# Side-chain replacements in a minibinder against a FeoA domain

The target is a FeoA domain protein from Planctomycetota, with the sequence: MSANPVPLDTLKPEDHGVIVDMSGDPCHLKRLQEIGLQVGCNVRMVCPGKPCMICVEGRRLSLRLDEQAEIFVATDDASHC

The starting design is a 77-residue minibinder: DPLFEILIKDGKITVIPLSSDFSIAKKMKKYLEKNGITADNVDDFLIENLSYFDELGLDFVKEKEGKAVIIRFFKAQ

A model of the two together, with the target as the first chain:
């Protein structure tokens, strides 16, 4: 069961979901895709903040979420323990 | 376009420069050695030092390859 998509930077530690939308400045979006973020990726929040650390497909990476780049994830609240 | 890689394997920290900017790679190696970083504590280290990497203008991607840990550092935008 999916909840409404939420901004990636609002996830709490150990929240996870699937990227469903990425929008913003084309240069920032290109860089995010180059480091492995694209629609359809499974992500988990490790450490929120600016920058934050997330886990994507088993890799840990740092992110600088810019006001001009927005990433939305679909989460599954019903299966959370 | 990574700037450099850090390889942590068998208790050794190796810097692999991938660009002409070698100074920041040497600084990072010394920092990791000073903090006694191993494959076992590197995840906590990365969390604790997000702001330091930000001050240096670096983003990273960390992967594990068997017993080895590879961290690629990129110039932040």
């Amino acid at each position: 069961m999916s909840a409404n998509p939420v901004p990636l930077d609002t996830l709490k530690p150990e929240d996870h979901g699937v990227i469903v939308d990425m929008s913003g400045d084309p240069c920032h979006l290109k860089r995010l895709q180059e480091i492995g973020l694209q629609v359809g990726c499974n992500v988990r929040m490790v450490c929120p903040g600016k920058p934050c650390m997330i886990c994507v497909e088993g890799r840990r990476l740092s992110l600088r979420l810019d006001e001009q780049a927005e990433i939305f994830v679909a989460t599954d609240d019903a299966s959370h323990c | 376009d990574p700037l450099f890689e850090i390889l942590i394997k068998d208790g050794k920290i190796t810097v692999i420069p991938l660009s002409s900017d070698f100074s920041i790679a040497k600084k990072m190696k010394k920092y990791l050695e000073k903090n006694g970083i191993t494959a076992d504590n590197v995840d906590d280290f990365l969390i604790e030092n997000l702001s330091y990497f930000d001050e240096l203008g670096l983003d990273f991607v960390k992967e594990k390859e068997g017993k080895a840990v590879i961290i690629r550092f990129f110039k932040a935008q």

The site centers on a target strand running from Arg59 to Arg64. Around it lie Val46, Cys47, Cys52 and Met53 on other strands, Pro51 in a loop, and a helical surface bearing His28, Arg31, Glu34 and Ile35. All structures and outcomes here are computational predictions, and none comes from an assay.

The starting binder pairs its third strand with the target's, through backbone hydrogen bonds from its Phe60 to target Ser62 and from its Lys62 to target Arg60. Its second helix lays Ile47 and Leu50 against the patch around target Met53. Each variant is compared with the incumbent, the best design up to that point.

## The paired strand and the flanking helix

The replacement D59Q is predicted to improve binding. In the binder's third strand, Asp59 forms a salt bridge with target Arg64, whereas Gln59 hydrogen bonds to the backbone of target Ser62. Binder Lys75 also gains a backbone hydrogen bond with target Arg31. The longer, neutral amide may suit this position because it can reach the main chain, while binder Asp54 already offers Arg64 a counter-charge. This variant becomes the incumbent.

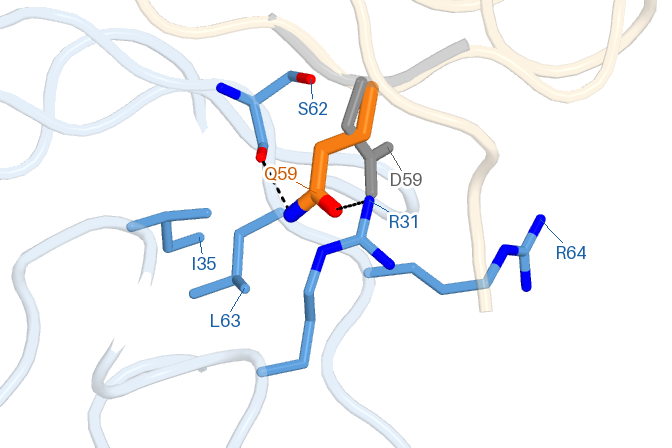
D59Q, with the old side chain in gray, the new one in orange, and target Arg31, Ile35, Ser62, Leu63 and Arg64 in blue. Here and below, any dashes link polar atoms that lie close in one sampled model; only those that persist from model to model count as bonds in the text.

S51D is predicted to be tolerated, without benefit. Ser51, in the binder's second helix, has no lasting contact with the target, and Asp51 only grazes target Lys50 and Pro51. A carboxylate could in principle pair with that lysine, but no salt bridge appears. The incumbent stands.

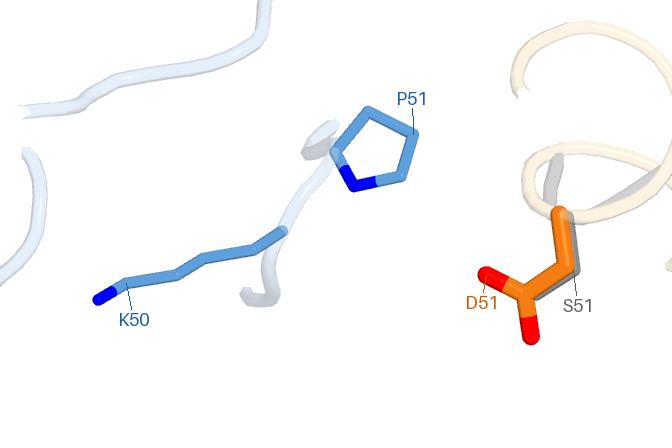
S51D beside target Lys50 and Pro51.

With L46A, in the same helix, predicted affinity falls. Leucine and alanine both make only glancing contact with target Met53, and the variant even gains contacts elsewhere: binder Phe74 with target Ile35, and binder Asp54 and Ala76 with target Arg64. The contacts therefore do not explain the loss. Leucine's nonpolar bulk may help support the helix against the target, and it is retained.

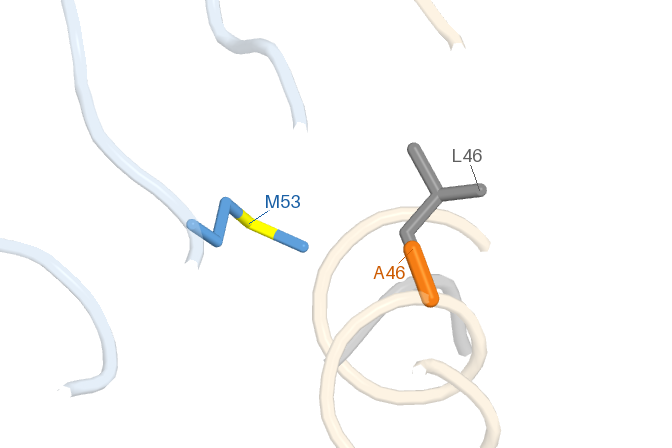
L46A beside target Met53.

F74L, in the binder's fourth strand, leaves predicted affinity essentially unchanged. Phe74 has no persistent target contact in this incumbent, and Leu74 merely brushes target Ile35. So light a touch presumably buries little surface, and phenylalanine stays.

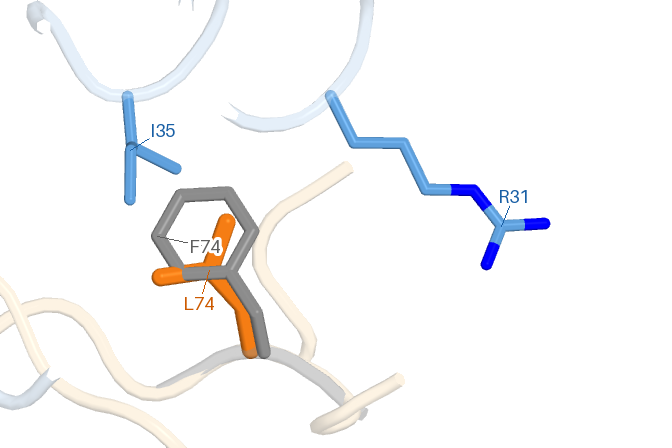
F74L with target Arg31 and Ile35.

## Around target Arg60 and Met53

The double replacement D43T/K62R is inferior by the score. Asp43, in the binder's second helix, rests against target Arg60, while Thr43 only skims Arg60 and Met53. On the binder's third strand, Arg62 behaves like Lys62, keeping the backbone pairing with Arg60 but holding a positive charge close to it. The variant thus removes an acid near the arginine and leaves the like charges together. That could account for the loss, although the two replacements cannot be separated. Neither is kept.

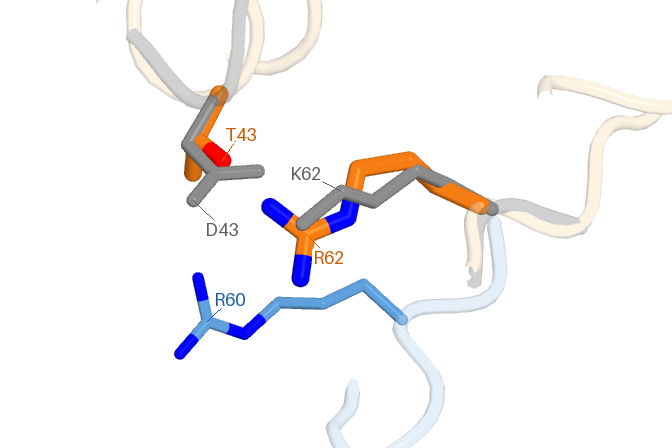
D43T/K62R around target Arg60.

D1G/K62S is predicted to be advantageous. At the binder's N-terminus, Asp1 has no stable contact, whereas Gly1 makes a backbone hydrogen bond with target Glu34. Binder Ser62 preserves the strand pairing with target Arg60, giving up the lysine's packing along with its positive charge. Elsewhere, binder Leu46 settles against target Met53, and binder Phe74 against target Glu34 and Ile35. Each replacement plausibly eases a repulsion, one between acids and the other between bases, but neither is tested alone. The pair joins D59Q in the new incumbent.

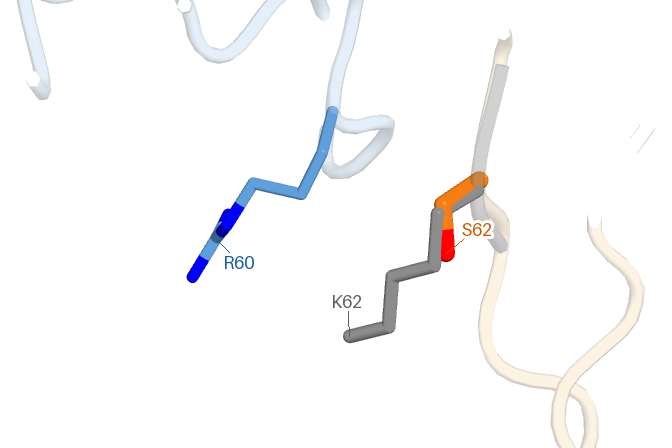
K62S beside target Arg60.

P2N/L46K is predicted to be severely damaging. Binder position 2 makes no lasting target contact as proline or asparagine. At position 46, leucine's close fit against target Met53 gives way to a lysine that only grazes Met53 and Arg60. The binder also loses the hydrogen bond from Gly1 to target Glu34 and the packing of Asp43 on target Arg60 and Phe60 on target Leu61, while its Ala76 gains contact with target Arg64.

A positive charge between a methionine and an arginine seems a poor substitute for leucine, in keeping with the earlier loss on changing this residue. Removing the proline could also disturb the N-terminus, so the blame cannot be divided. Both replacements are discarded.

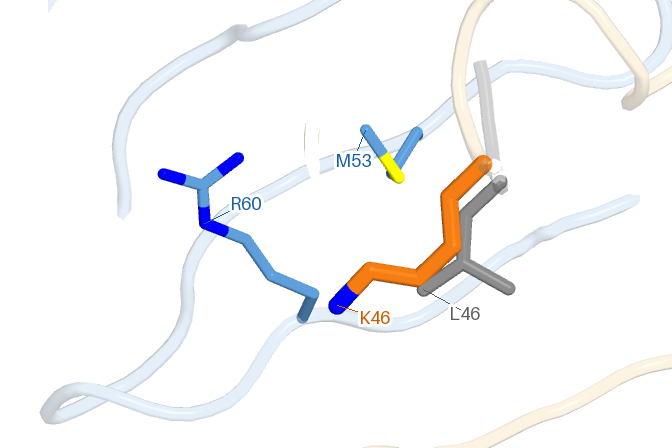
L46K with target Met53 and Arg60.

## The rim and the binder's outer surface

K29F is predicted to be harmless. Position 29 lies in the binder's first helix, where neither lysine nor phenylalanine engages the target. The aromatic ring has no target surface to cover, and the incumbent is unchanged.

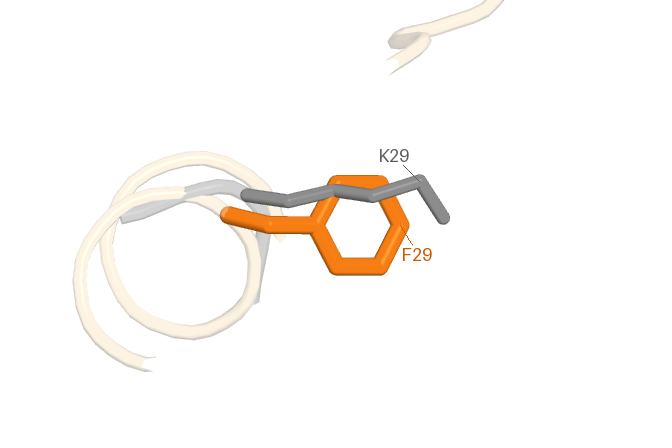
K29F, with no target residue close enough to draw.

S51D, now on the incumbent carrying Gly1 and Ser62, again makes no appreciable difference to the score. As before, the aspartate just reaches target Lys50 and Pro51, which the serine does not engage, and it is not adopted.

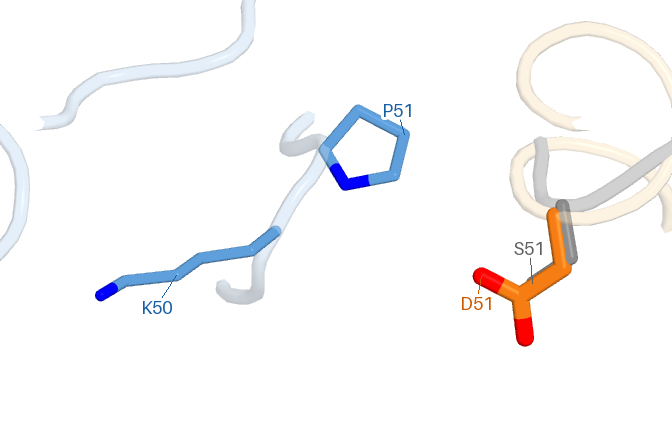
S51D with target Lys50 and Pro51.

The combination S51D/F74Y is predicted to be tolerated. Binder Asp51 repeats its faint contact with target Lys50 and Pro51. Binder Tyr74 keeps the phenylalanine's packing against target Glu34 and Ile35 and extends it to Arg31. The wider footprint brings no evident gain, so the incumbent remains.

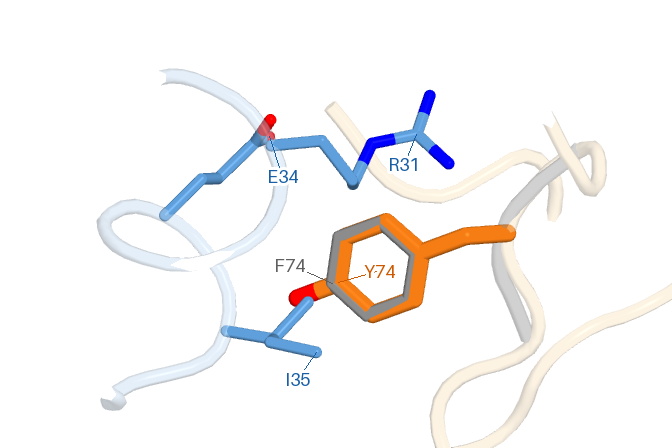
F74Y with target Arg31, Glu34 and Ile35.

Predicted affinity holds level with S20K. Neither serine nor lysine in this binder loop makes steady contact with the target, so the added charge presumably faces solvent. Serine is retained.

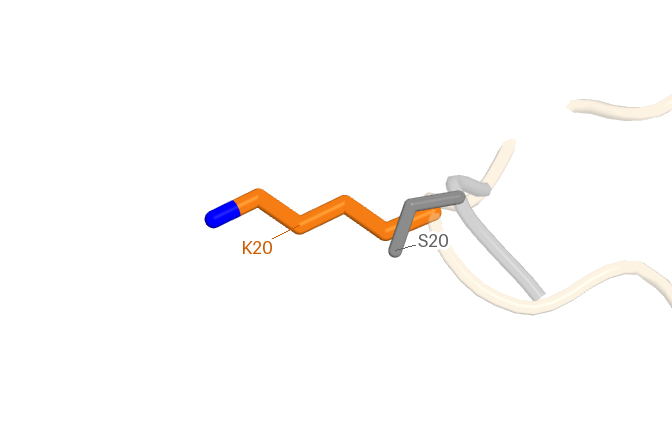
S20K, with no target residue near enough to show.

Y31R, in the binder's first helix, is neither superior nor inferior by the score. Tyrosine and arginine both stay clear of the target, which probably explains why so large a change in chemistry matters so little. It is not carried forward.

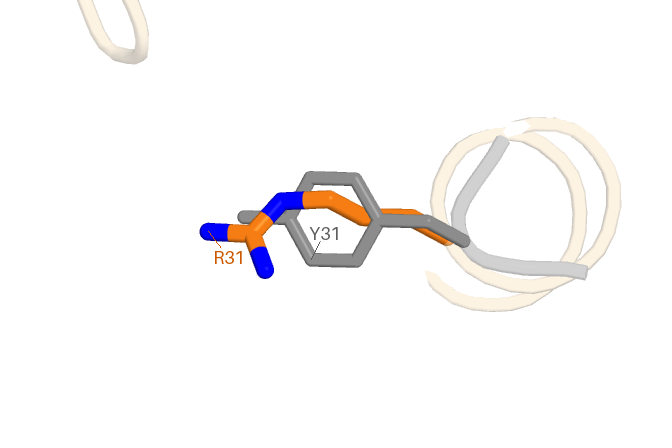
Y31R, with no target residue within drawing range.

## The strand edge, the C-terminus and outlying positions

Q59N/Q77N is predicted to impair binding. Both replacements shorten a binder amide by one methylene group. Asn59 loses the glutamine's hydrogen bond to the backbone of target Ser62 and only brushes that residue. At the C-terminus, Gln77 lies against target His28 and Arg31, whereas Asn77 makes faint contacts with these and with Arg64 and Asp66. Insufficient reach is a plausible cause at either position, and both glutamines stay.

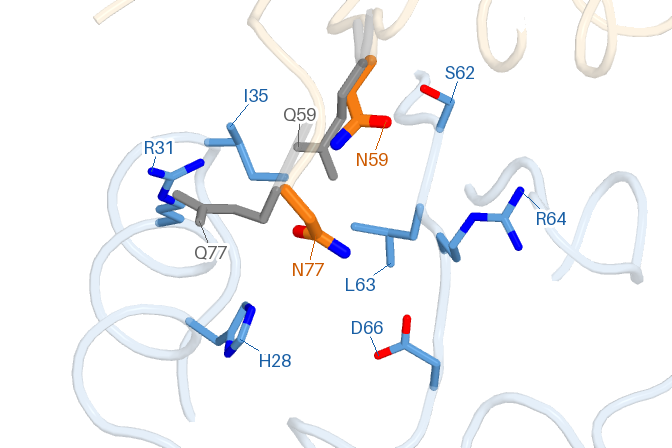
Q59N/Q77N with target His28, Arg31, Ile35, Ser62, Leu63, Arg64 and Asp66.

D40E has a neutral predicted effect. The replacement lengthens an acidic side chain in a binder loop, but glutamate finds no more of a partner on the target than aspartate does. The incumbent is kept.

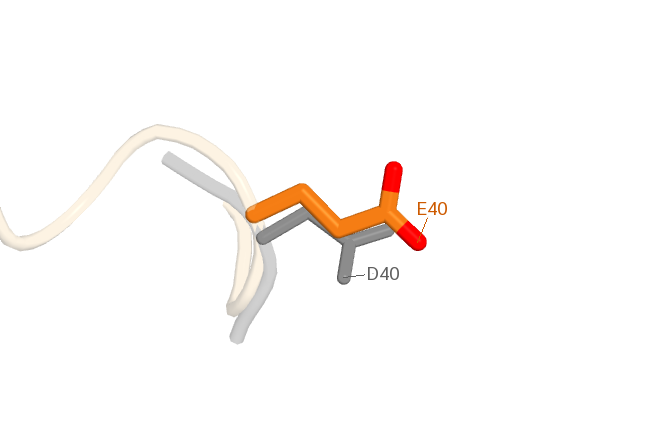
D40E, with no target residue close enough to appear.

Y31R/Q77N is predicted to be harmless. The binder's new Arg31 again stays away from the target. Its Asn77 trades the glutamine's packing on target His28 and Arg31 for a light touch on the latter, and its Phe74 loses contact with target Glu34. These contacts appear dispensable here. That casts suspicion on Q59N in the earlier double replacement, although Q59N is never tested alone. The incumbent stands.

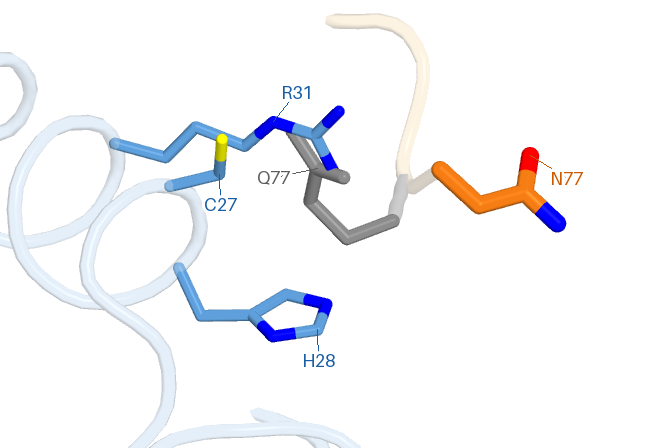
Q77N with target Cys27, His28 and Arg31.

F74Y on its own leaves predicted binding much as it is. The binder's tyrosine lies against target Glu34 and Ile35 just as phenylalanine does, this time without the contact to Arg31. The hydroxyl seems to add nothing useful, and Phe74 remains.

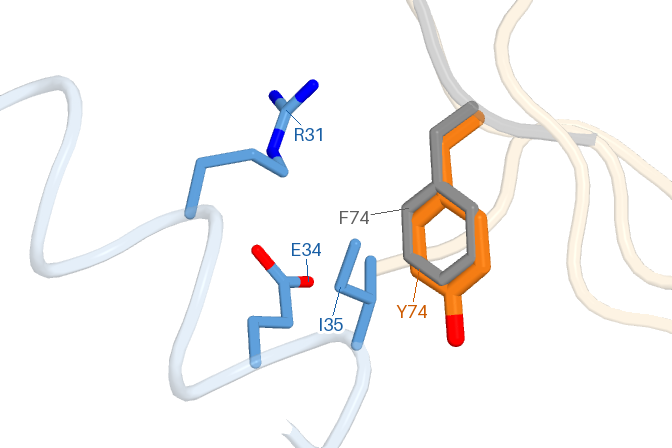
F74Y beside target Arg31, Glu34 and Ile35.

Y31R/E33K is predicted to be tolerated. Both positions are in the binder's first helix, and neither engages the target before or after replacement. Binder Phe74 loses its contact with target Glu34, at no apparent cost. The added positive charge is probably too remote to matter, and the variant is not adopted.

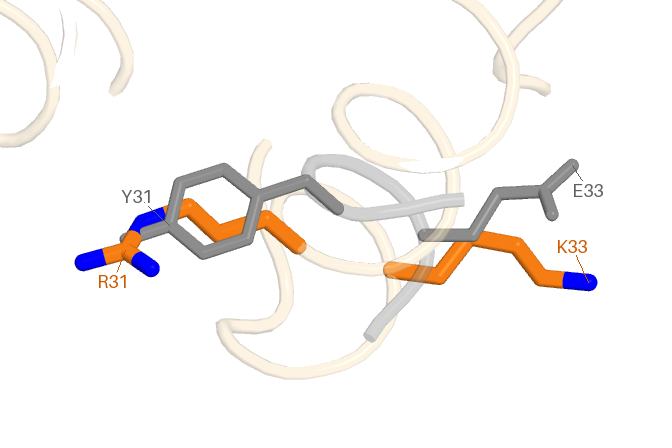
Y31R/E33K, with no target residue close enough to draw.

## What the target wants from a binder

The best design carries D1G, D59Q and K62S. It is far superior to the starting design by the score, and its interface is predicted with confidence. Its sequence is: GPLFEILIKDGKITVIPLSSDFSIAKKMKKYLEKNGITADNVDDFLIENLSYFDELGLQFVSEKEGKAVIIRFFKAQ

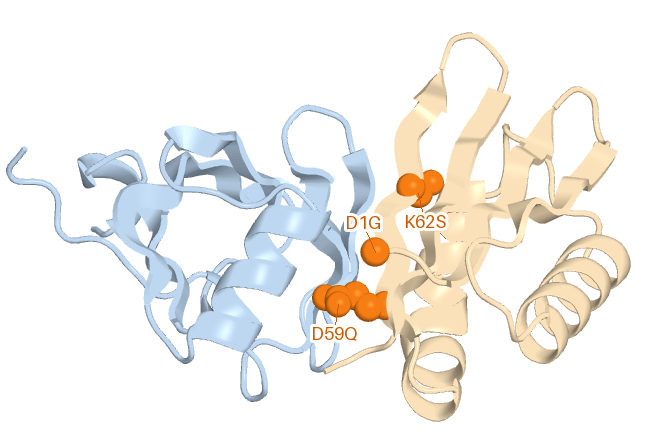
The whole final complex, with the target in pale blue, the binder in pale orange, and the side chains that differ from the start as orange spheres.

The predictions favor a binder that pairs a strand with the target's, here through the backbones of binder positions 60 and 62. Along that strand, binder Phe60 covers target Met53 and Leu61, and binder Val61 meets target Ile35 and Leu61. At binder position 59 they favor glutamine, a neutral amide long enough to reach the backbone of target Ser62, even at the price of a salt bridge. At position 62, the best design has a small, uncharged serine, introduced together with a glycine at position 1 that bonds to target Glu34.

On the binder's second helix, the modelled interface uses nonpolar Leu46, Ile47 and Leu50 to cover the patch around target Cys47 and Met53. Binder Asp43 and Asp54 flank them and form salt bridges with target Arg60 and Arg64, respectively. Of the nonpolar contact residues on this helix only Leu46 is varied, so the roles of the others are inferred from the structure.

The predictions argue against shrinking binder Leu46 and, less directly, against making it basic, shortening Gln59, removing Asp43 or placing positive charge beside target Arg60. Binder positions 51 and 74 accept the alternatives tried, as do the outlying positions 20, 29, 31, 33 and 40, but none offers a predicted gain.